# A nanobody against an SmpA/OmlA domain lipoprotein: interface changes, residue by residue

The target was a bacterial lipoprotein containing an SmpA/OmlA domain, and the binder was a nanobody of 112 residues.

Target sequence: MPRSFICIVSFSIAVDLKTFKQVNTKIEAGQSKQTIQELLGPPGKITNTTKHNKYIWGPEERFWDEIPMGAKLEVWSYTFSDGSLNLYFVDGSEKLNYLAFAPKGVVY

Starting nanobody: EVQLVESGGGLVQAGGSLRLSCVASGIKLGLFNMAWYRQPPGNERDWVATILGRRTNYADSVKGRFTVSRDNAKNTLYLQMNSLEPEDTATYYCWDEFFKIWGQGTLVTVSS

Co-folded model of the target and the binder:
Amino acid sequence: MPRSFICIVSFSIAVDLKTFKQVNTKIEAGQSKQTIQELLGPPGKITNTTKHNKYIWGPEERFWDEIPMGAKLEVWSYTFSDGSLNLYFVDGSEKLNYLAFAPKGVVY
Amino acid sequence: EVQLVESGGGLVQAGGSLRLSCVASGIKLGLFNMAWYRQPPGNERDWVATILGRRTNYADSVKGRFTVSRDNAKNTLYLQMNSLEPEDTATYYCWDEFFKIWGQGTLVTVSS
Repeated sequence: MPRSFICIVSFSIAVDLKTFKQVNTKIEAGQSKQTIQELLGPPGKITNTTKHNKYIWGPEERFWDEIPMGAKLEVWSYTFSDGSLNLYFVDGSEKLNYLAFAPKGVVY
Repeated sequence: EVQLVESGGGLVQAGGSLRLSCVASGIKLGLFNMAWYRQPPGNERDWVATILGRRTNYADSVKGRFTVSRDNAKNTLYLQMNSLEPEDTATYYCWDEFFKIWGQGTLVTVSS
């Protein structure tokens, strides 16, 4: 089936997502950037950085030591009414490597 | 629908071991802080253990005997209970901090 065919990717299916509770089971490591954007829309912020910190406080503690020192990190940040979600793409990965959710009001 | 379901309770002799399971649905439990509580017969619900990201904490009465862990692939929280004492007799509940929900509980009875 393919063909020089137009591939219509519709972001016009806008889902009014106000809470992470609504989508917490739908976002998984291994998903493509396209899949994530179809589920959540574009991130509110994209940060490109390099891992220089051996230790981190917060929900990232679960996976931080799995990331090599000096790795390039592309981080997609989403703000929900019930907390903040960070999605990590390591060393140019097109697929999600790690995710961390910080519930509103929780201190790390 | 968000739900937590405990299992693995039963009757065990003092000194024995049990592993409790808490299976989650509608919630990806590896993203959230989870805990085990227990309610001895006729008493209030007492904190047993917490798992916060990678960190675990335990009530003094169970430290060294109980271990909390989780298996994210199975969406399951565990409580390994060793060297059980009659004082450990209780209904055990798992709890999720973010959704503020409890499971139905599983009864553990430790006979001397």

Residues are numbered sequentially along each chain, not by an antibody scheme. Structures and outcomes alike were computed: each verdict condenses how a structure prediction model saw the interface, and none is a laboratory result.

In the starting model, the nanobody covered a mixed surface. At its centre lay a greasy patch made by target Phe20, on a helix, and target Leu99 and Phe101, on neighbouring strands. Binder Leu31 and Phe32, both in CDR1, rested there. Target Asn24, in a loop, received hydrogen bonds from the backbones of binder Gly26 and Lys28, and Lys28 also formed a salt bridge with target Glu28. A second helix offered charge. Its Arg62 was bonded by the backbone of binder Gly30, while its Glu61 and Asp65 formed salt bridges with binder Arg55 and Arg54 of CDR2. From CDR3, binder Phe98 lay against target Lys21, Asp82, Phe101 and Pro103, and Phe99 against Lys21 and Asn24.

Each variant below was compared with the reference, meaning the best design up to that point.

## Arg54Phe

This replacement in CDR2 left the modelled interaction essentially unchanged, and the starting design remained the reference. Arg54 had lain along target Glu61 and Arg62 and formed a salt bridge with Asp65. Phe54 kept only the contact with Arg62, while binder Leu52 picked up a new one with target Tyr108. The gain in nonpolar contact may have offset the lost charge pairing.

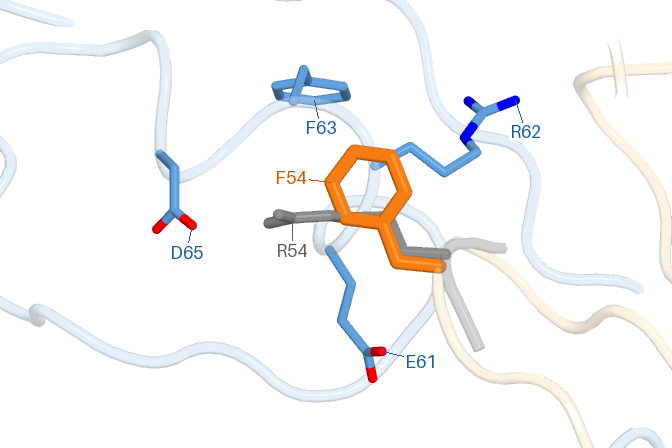
Close-up of Arg54Phe with target residues Glu61, Arg62, Phe63 and Asp65; the old side chain is gray, the new one orange and the target blue. These views use one predicted model apiece and draw its polar contacts as dashes; some don't hold up in repeat predictions, and the text doesn't count them.

## Gly26Ala with Phe98Trp

With these two replacements, one in CDR1 and one in CDR3, the modelled interface deteriorated severely, so the reference stood. Gly26 had supplied a backbone hydrogen bond to target Asn24, and Phe98 had covered Lys21, Asp82, Phe101 and Pro103. The model could not place either new residue reliably. Tryptophan's extra bulk may have been too much for the space Phe98 occupied, but the pair alone cannot say which change did the harm.

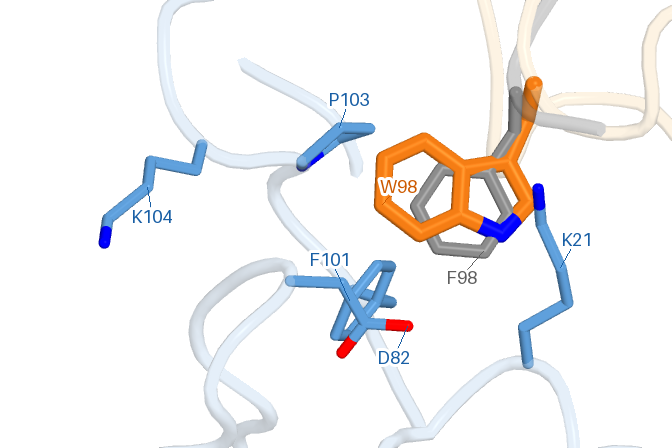
Close-up of Phe98Trp with target residues Lys21, Asp82, Phe101, Pro103 and Lys104.

## Gly26Ser with Arg54Glu

This pair was expected to hurt badly, and it was not carried forward. Arg54 had paired its positive charge with target Asp65 and lain beside Glu61 and Arg62. Glutamate reverses that charge, so repulsion from the two target acids is a reasonable suspicion. Neither new residue had a dependable position in the model, however, and Gly26Ser, at the backbone bond to Asn24, changed at the same time.

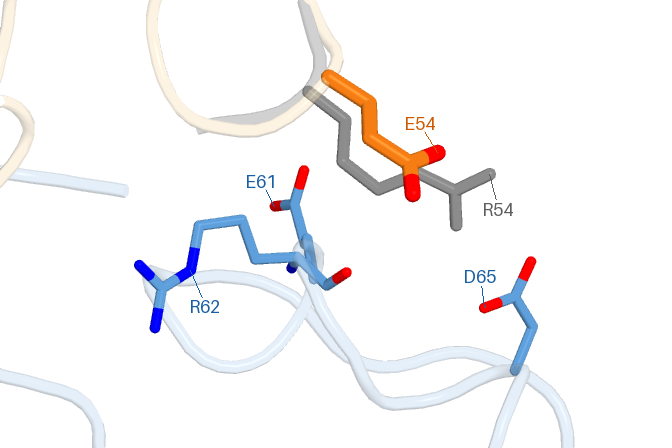
Close-up of Arg54Glu, with the variant laid onto the earlier design's pose, and target residues Glu61, Arg62 and Asp65.

## Phe99Asp

The modelled interaction got plainly weaker when this CDR3 phenylalanine became aspartate, and the reference did not change. Phe99 had sat against target Lys21 and Asn24. Aspartate could in principle have attracted the lysine, but the model found no trustworthy placement for it. The likely cost was the loss of a broad aromatic surface.

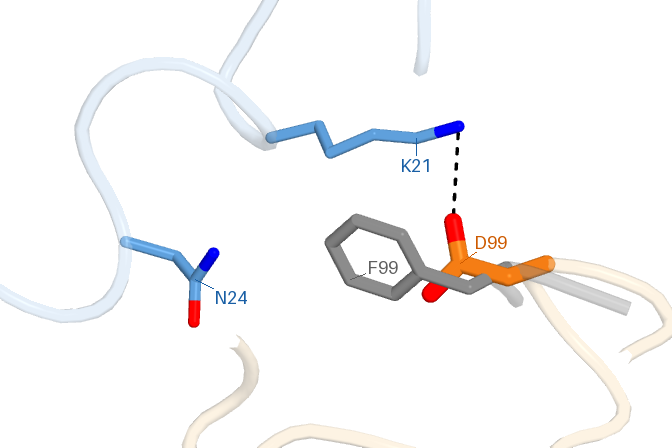
Close-up of Phe99Asp with target residues Lys21 and Asn24.

## Phe32Met with Phe98Tyr

Together, these replacements in CDR1 and CDR3 made the modelled interface much worse, and the pair was dropped. Phe32 had rested on target Phe20, Asn24 and Phe101, and Phe98 on Lys21, Asp82, Phe101 and Pro103. Both sets of contacts became uncertain. Methionine gives up an aromatic ring, and tyrosine adds a polar hydroxyl; either might have contributed, and nothing here separates them.

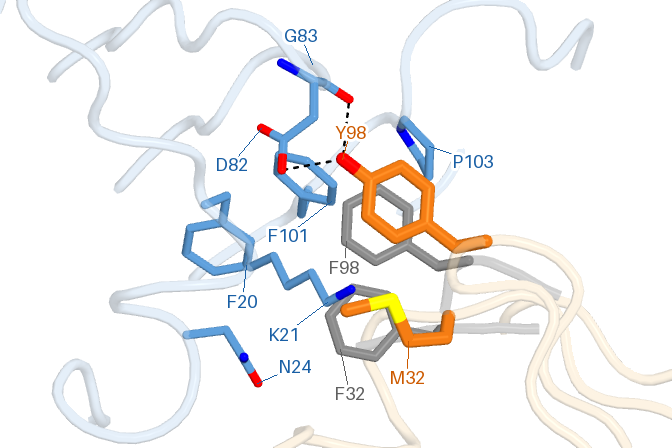
Close-up of Phe98Tyr and Phe32Met with target residues Phe20, Lys21, Asn24, Asp82, Gly83, Phe101 and Pro103.

## Phe98Trp

Tested alone, this replacement was again expected to hurt severely, leaving the reference in place. The contacts of Phe98 with target Lys21, Asp82, Phe101 and Pro103 were not reliably replaced. Tryptophan is aromatic too, which makes its larger size the likelier problem. The result also shows that this change was enough to account for the failure of the earlier pair with Gly26Ala, though it does not clear the alanine.

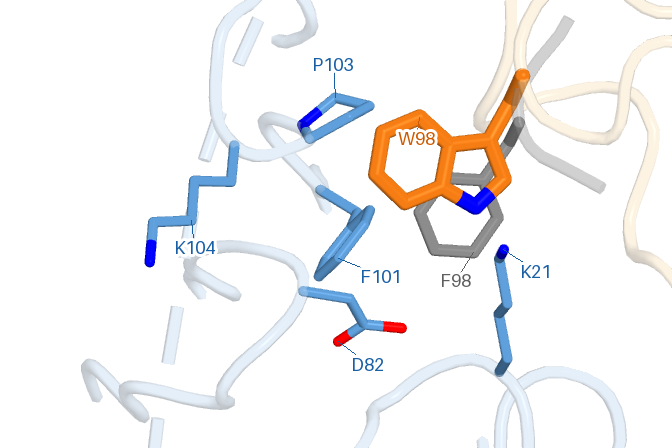
Close-up of Phe98Trp, tested alone, with target residues Lys21, Asp82, Phe101, Pro103 and Lys104.

## Gly26Asp

Aspartate at this CDR1 position made no real difference to the modelled interaction, and the reference was kept. The hydrogen bond to target Asn24 survived. Because that bond comes from the binder's backbone, the side chain could probably change without breaking it.

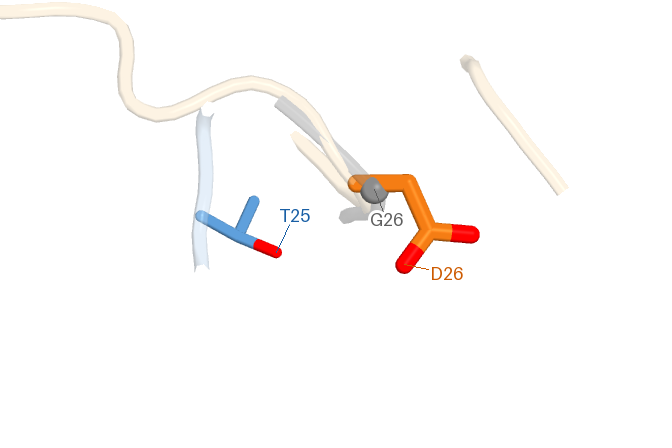
Close-up of Gly26Asp with target residue Thr25.

## Leu31Val with Gly53Arg

The modelled interface deteriorated severely with this pair, which was set aside. Leu31, in CDR1, had filled space against target Phe20 and Leu99; Gly53, in CDR2, had made only a marginal contact with target Arg62. Neither replacement settled into a clear position. Valine is smaller than leucine, and an arginine at position 53 would bring positive charge towards Arg62. Both are plausible liabilities, but they were not tested apart.

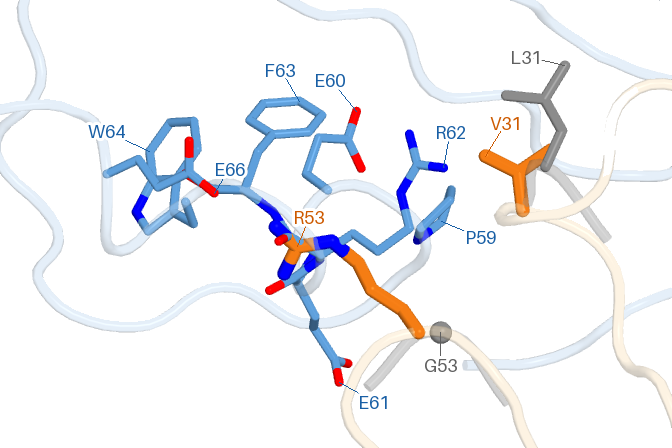
Close-up of Leu31Val and Gly53Arg, with the variant laid onto the earlier design's pose, and target residues Pro59, Glu60, Glu61, Arg62, Phe63, Trp64 and Glu66.

## Phe99Met

Methionine at position 99 weakened the modelled interaction greatly, and the reference stayed as it was. The phenylalanine's contacts with target Lys21 and Asn24 could no longer be assigned with confidence. Methionine is nonpolar and fairly large, so greasiness alone did not seem to be enough; the flat aromatic ring probably mattered.

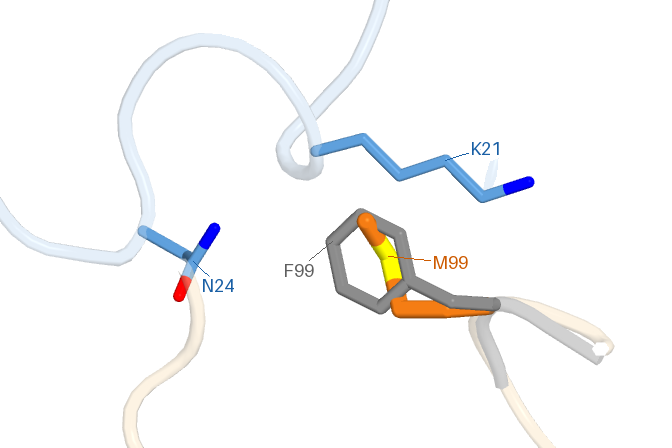
Close-up of Phe99Met with target residues Lys21 and Asn24.

## Phe99Trp

This third replacement at position 99 was also expected to hurt greatly, and it was not adopted. Tryptophan keeps the aromatic character but is larger, and its contacts with target Lys21 and Asn24 were uncertain. The site may therefore need both a ring and a limit on size. The contacts do not explain why aspartate was penalized less than methionine or tryptophan.

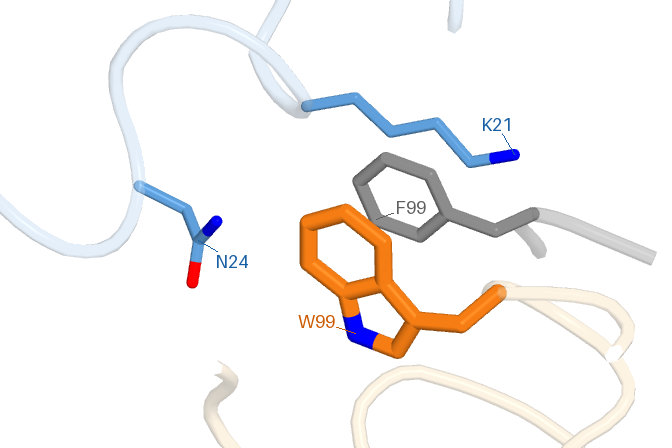
Close-up of Phe99Trp with target residues Lys21 and Asn24.

## Lys28Asn

The modelled interaction got stronger with this CDR1 replacement, and the variant became the new reference. Lys28 had combined a backbone hydrogen bond to target Asn24 with a salt bridge to target Glu28. Asn28 kept the first, lost the second and gained contact with target Thr25. A shorter polar side chain may suit this polar edge better than a long charged one, although the contacts do not prove why the trade paid off.

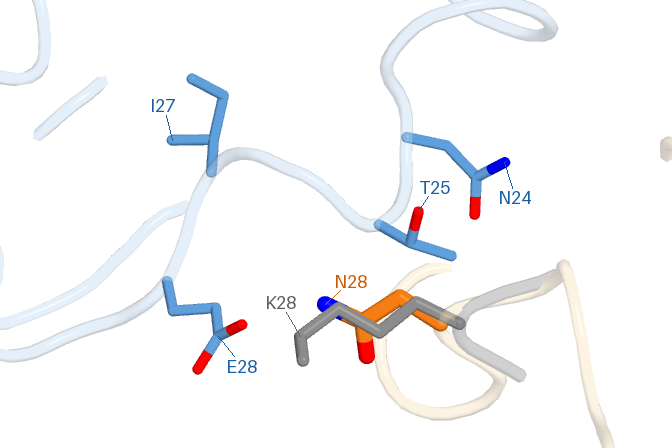
Close-up of Lys28Asn with target residues Asn24, Thr25, Ile27 and Glu28.

## Ile27Leu with Gly30Glu

These two CDR1 replacements improved the modelled interface, and both were carried forward. Position 27 made only slight contact with target Asn24 and Thr25 before and after. At position 30, a backbone hydrogen bond to target Arg62 gave way to side-chain contact and a salt bridge with the same residue. Opposite charges make Gly30Glu the more visible source of the gain, but the pair was not split.

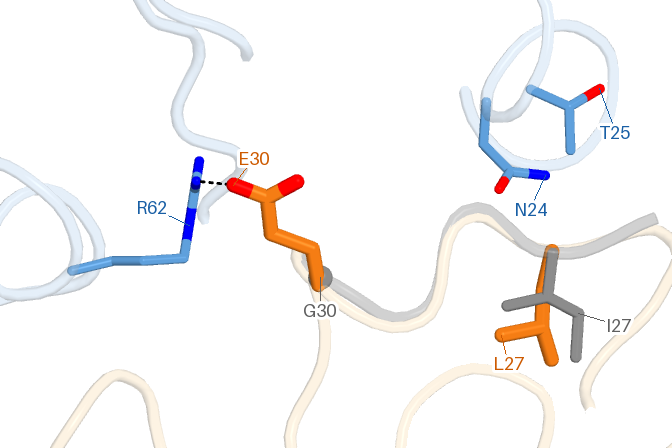
Close-up of Gly30Glu and Ile27Leu with target residues Asn24, Thr25 and Arg62.

## Asn33Thr with Leu52Phe

The modelled interface improved again, and this pair also entered the reference. Position 33, in CDR1, had no steady contact with the target in either version. In CDR2, Leu52 had touched only target Tyr108, whereas Phe52 reached Pro59, Glu61, Arg62 and Tyr108. The larger aromatic surface probably helped, though a contribution from Thr33 cannot be excluded.

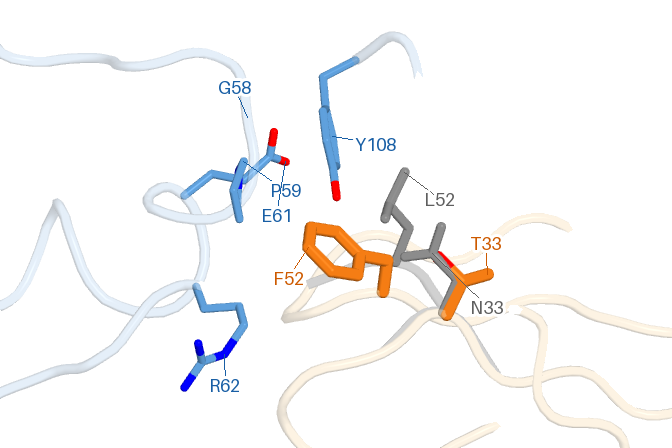
Close-up of Leu52Phe and Asn33Thr with target residues Gly58, Pro59, Glu61, Arg62 and Tyr108.

## Leu27Arg with Asn28Leu

This CDR1 pair made the modelled interaction far weaker, and the reference was unchanged. Arg27 gained contact with target Thr25 and a salt bridge with target Glu28. Leu28, however, had no steady contact, and the backbone hydrogen bonds from positions 26 and 28 to target Asn24 both disappeared. Losing those bonds probably outweighed the new charge pair, but the two replacements remain entangled.

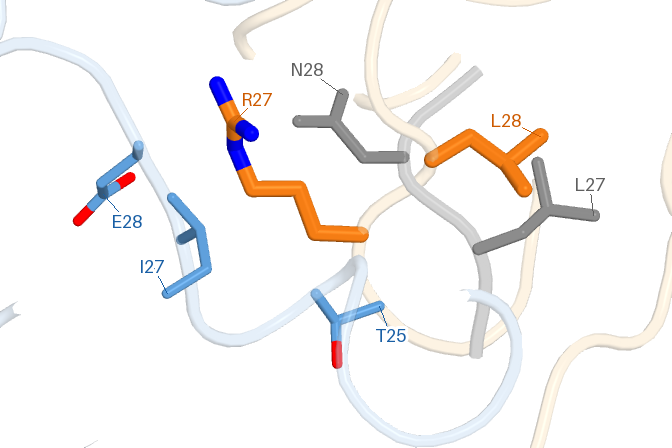
Close-up of Leu27Arg and Asn28Leu, with the old binder laid onto the new pose, and target residues Thr25, Ile27 and Glu28.

## Phe98Ala

Cutting this CDR3 side chain down to alanine improved the modelled interface, and the variant became the reference. Ala98 kept only the contact with target Pro103, giving up those with Lys21, Asp82 and Phe101. Around it, binder Val2 met target Lys21, Glu97 met Val106, and Phe99 gained Phe20 while losing Asn24. Phe52 lost Tyr108. The smaller side chain may have let its neighbours settle more favourably, which would fit the failure of the bulkier tryptophan.

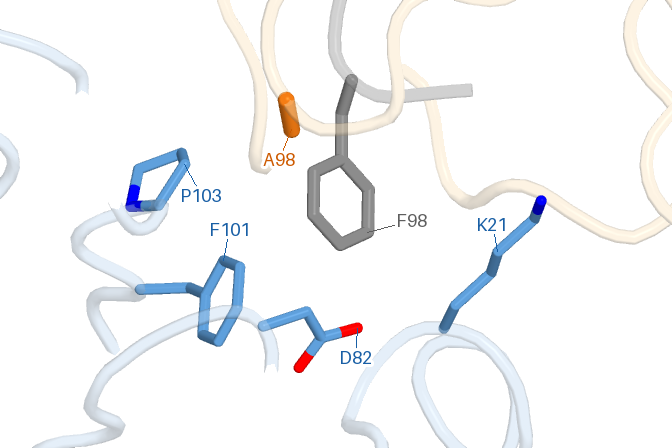
Close-up of Phe98Ala with target residues Lys21, Asp82, Phe101 and Pro103.

## Gly26Ser with Glu97Gln

The modelled interaction held level with this pair, so the reference was retained. Ser26 preserved the backbone hydrogen bond to target Asn24, and Gln97 preserved the contact with target Val106. Glutamine is close to glutamate in size but uncharged, which suggests that the charge at position 97 contributed little here.

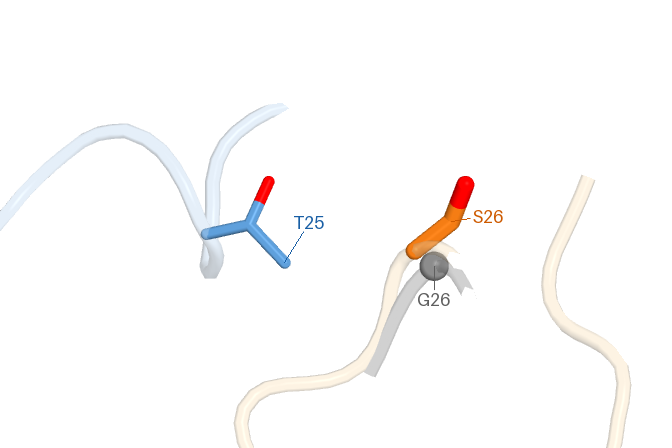
Close-up of Gly26Ser with target residue Thr25.

## The final design

The best design was the Phe98Ala variant, which also carried Ile27Leu, Lys28Asn, Gly30Glu, Asn33Thr and Leu52Phe. Its interface was modelled with confidence and predicted to be far better than the starting one.

Final nanobody: EVQLVESGGGLVQAGGSLRLSCVASGLNLELFTMAWYRQPPGNERDWVATIFGRRTNYADSVKGRFTVSRDNAKNTLYLQMNSLEPEDTATYYCWDEAFKIWGQGTLVTVSS

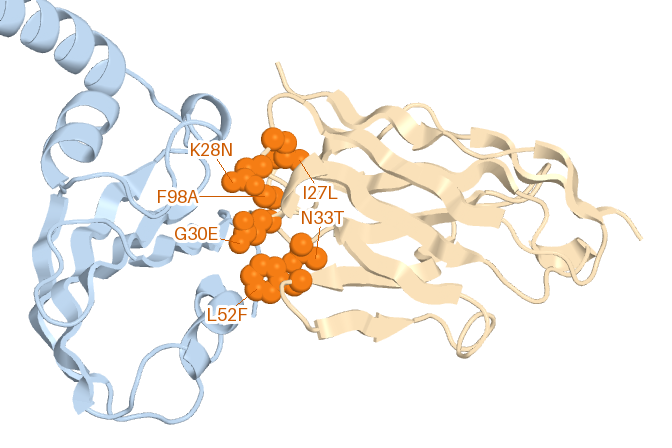
The whole final complex, with the target pale blue, the binder pale orange and the side chains that differ from the start shown as orange spheres.

## What this target wants from a binder

The predictions favor a nonpolar core with polar and charged contacts around it. Phe99 was the most clearly defined requirement: aspartate, methionine and tryptophan all hurt. In the final model it lay against target Phe20, Lys21, Asp82 and Phe101. Beside it, position 98 favored a small side chain. Alanine helped and tryptophan hurt, while tyrosine failed only in a pair. Leu31 and Phe32 covered target Phe20, Leu99 and Phe101 and are sensibly kept, although their replacements were never tested alone.

Target Asn24 is best met by the binder's backbone at positions 26 and 28. Position 26 tolerated aspartate, and serine when paired with Glu97Gln; alanine was never isolated. At position 28, asparagine was preferred to lysine, and leucine failed alongside Leu27Arg.

On the charged helix, target Arg62 appeared to suit an acid at position 30 and a broad aromatic at position 52, though both gains came in pairs. Target Glu61 and Asp65 matched Arg55 and Arg54. Phenylalanine was tolerated at position 54, whereas glutamate is best avoided. It failed alongside Gly26Ser, and serine was later tolerated, albeit in a different background. Arginine at position 53 is also a risk, with the caveat that it was tried only with Leu31Val.

The broader lesson is that more contact was not always better: in the model, losing a salt bridge at position 28 and a large ring at position 98 each accompanied an improvement.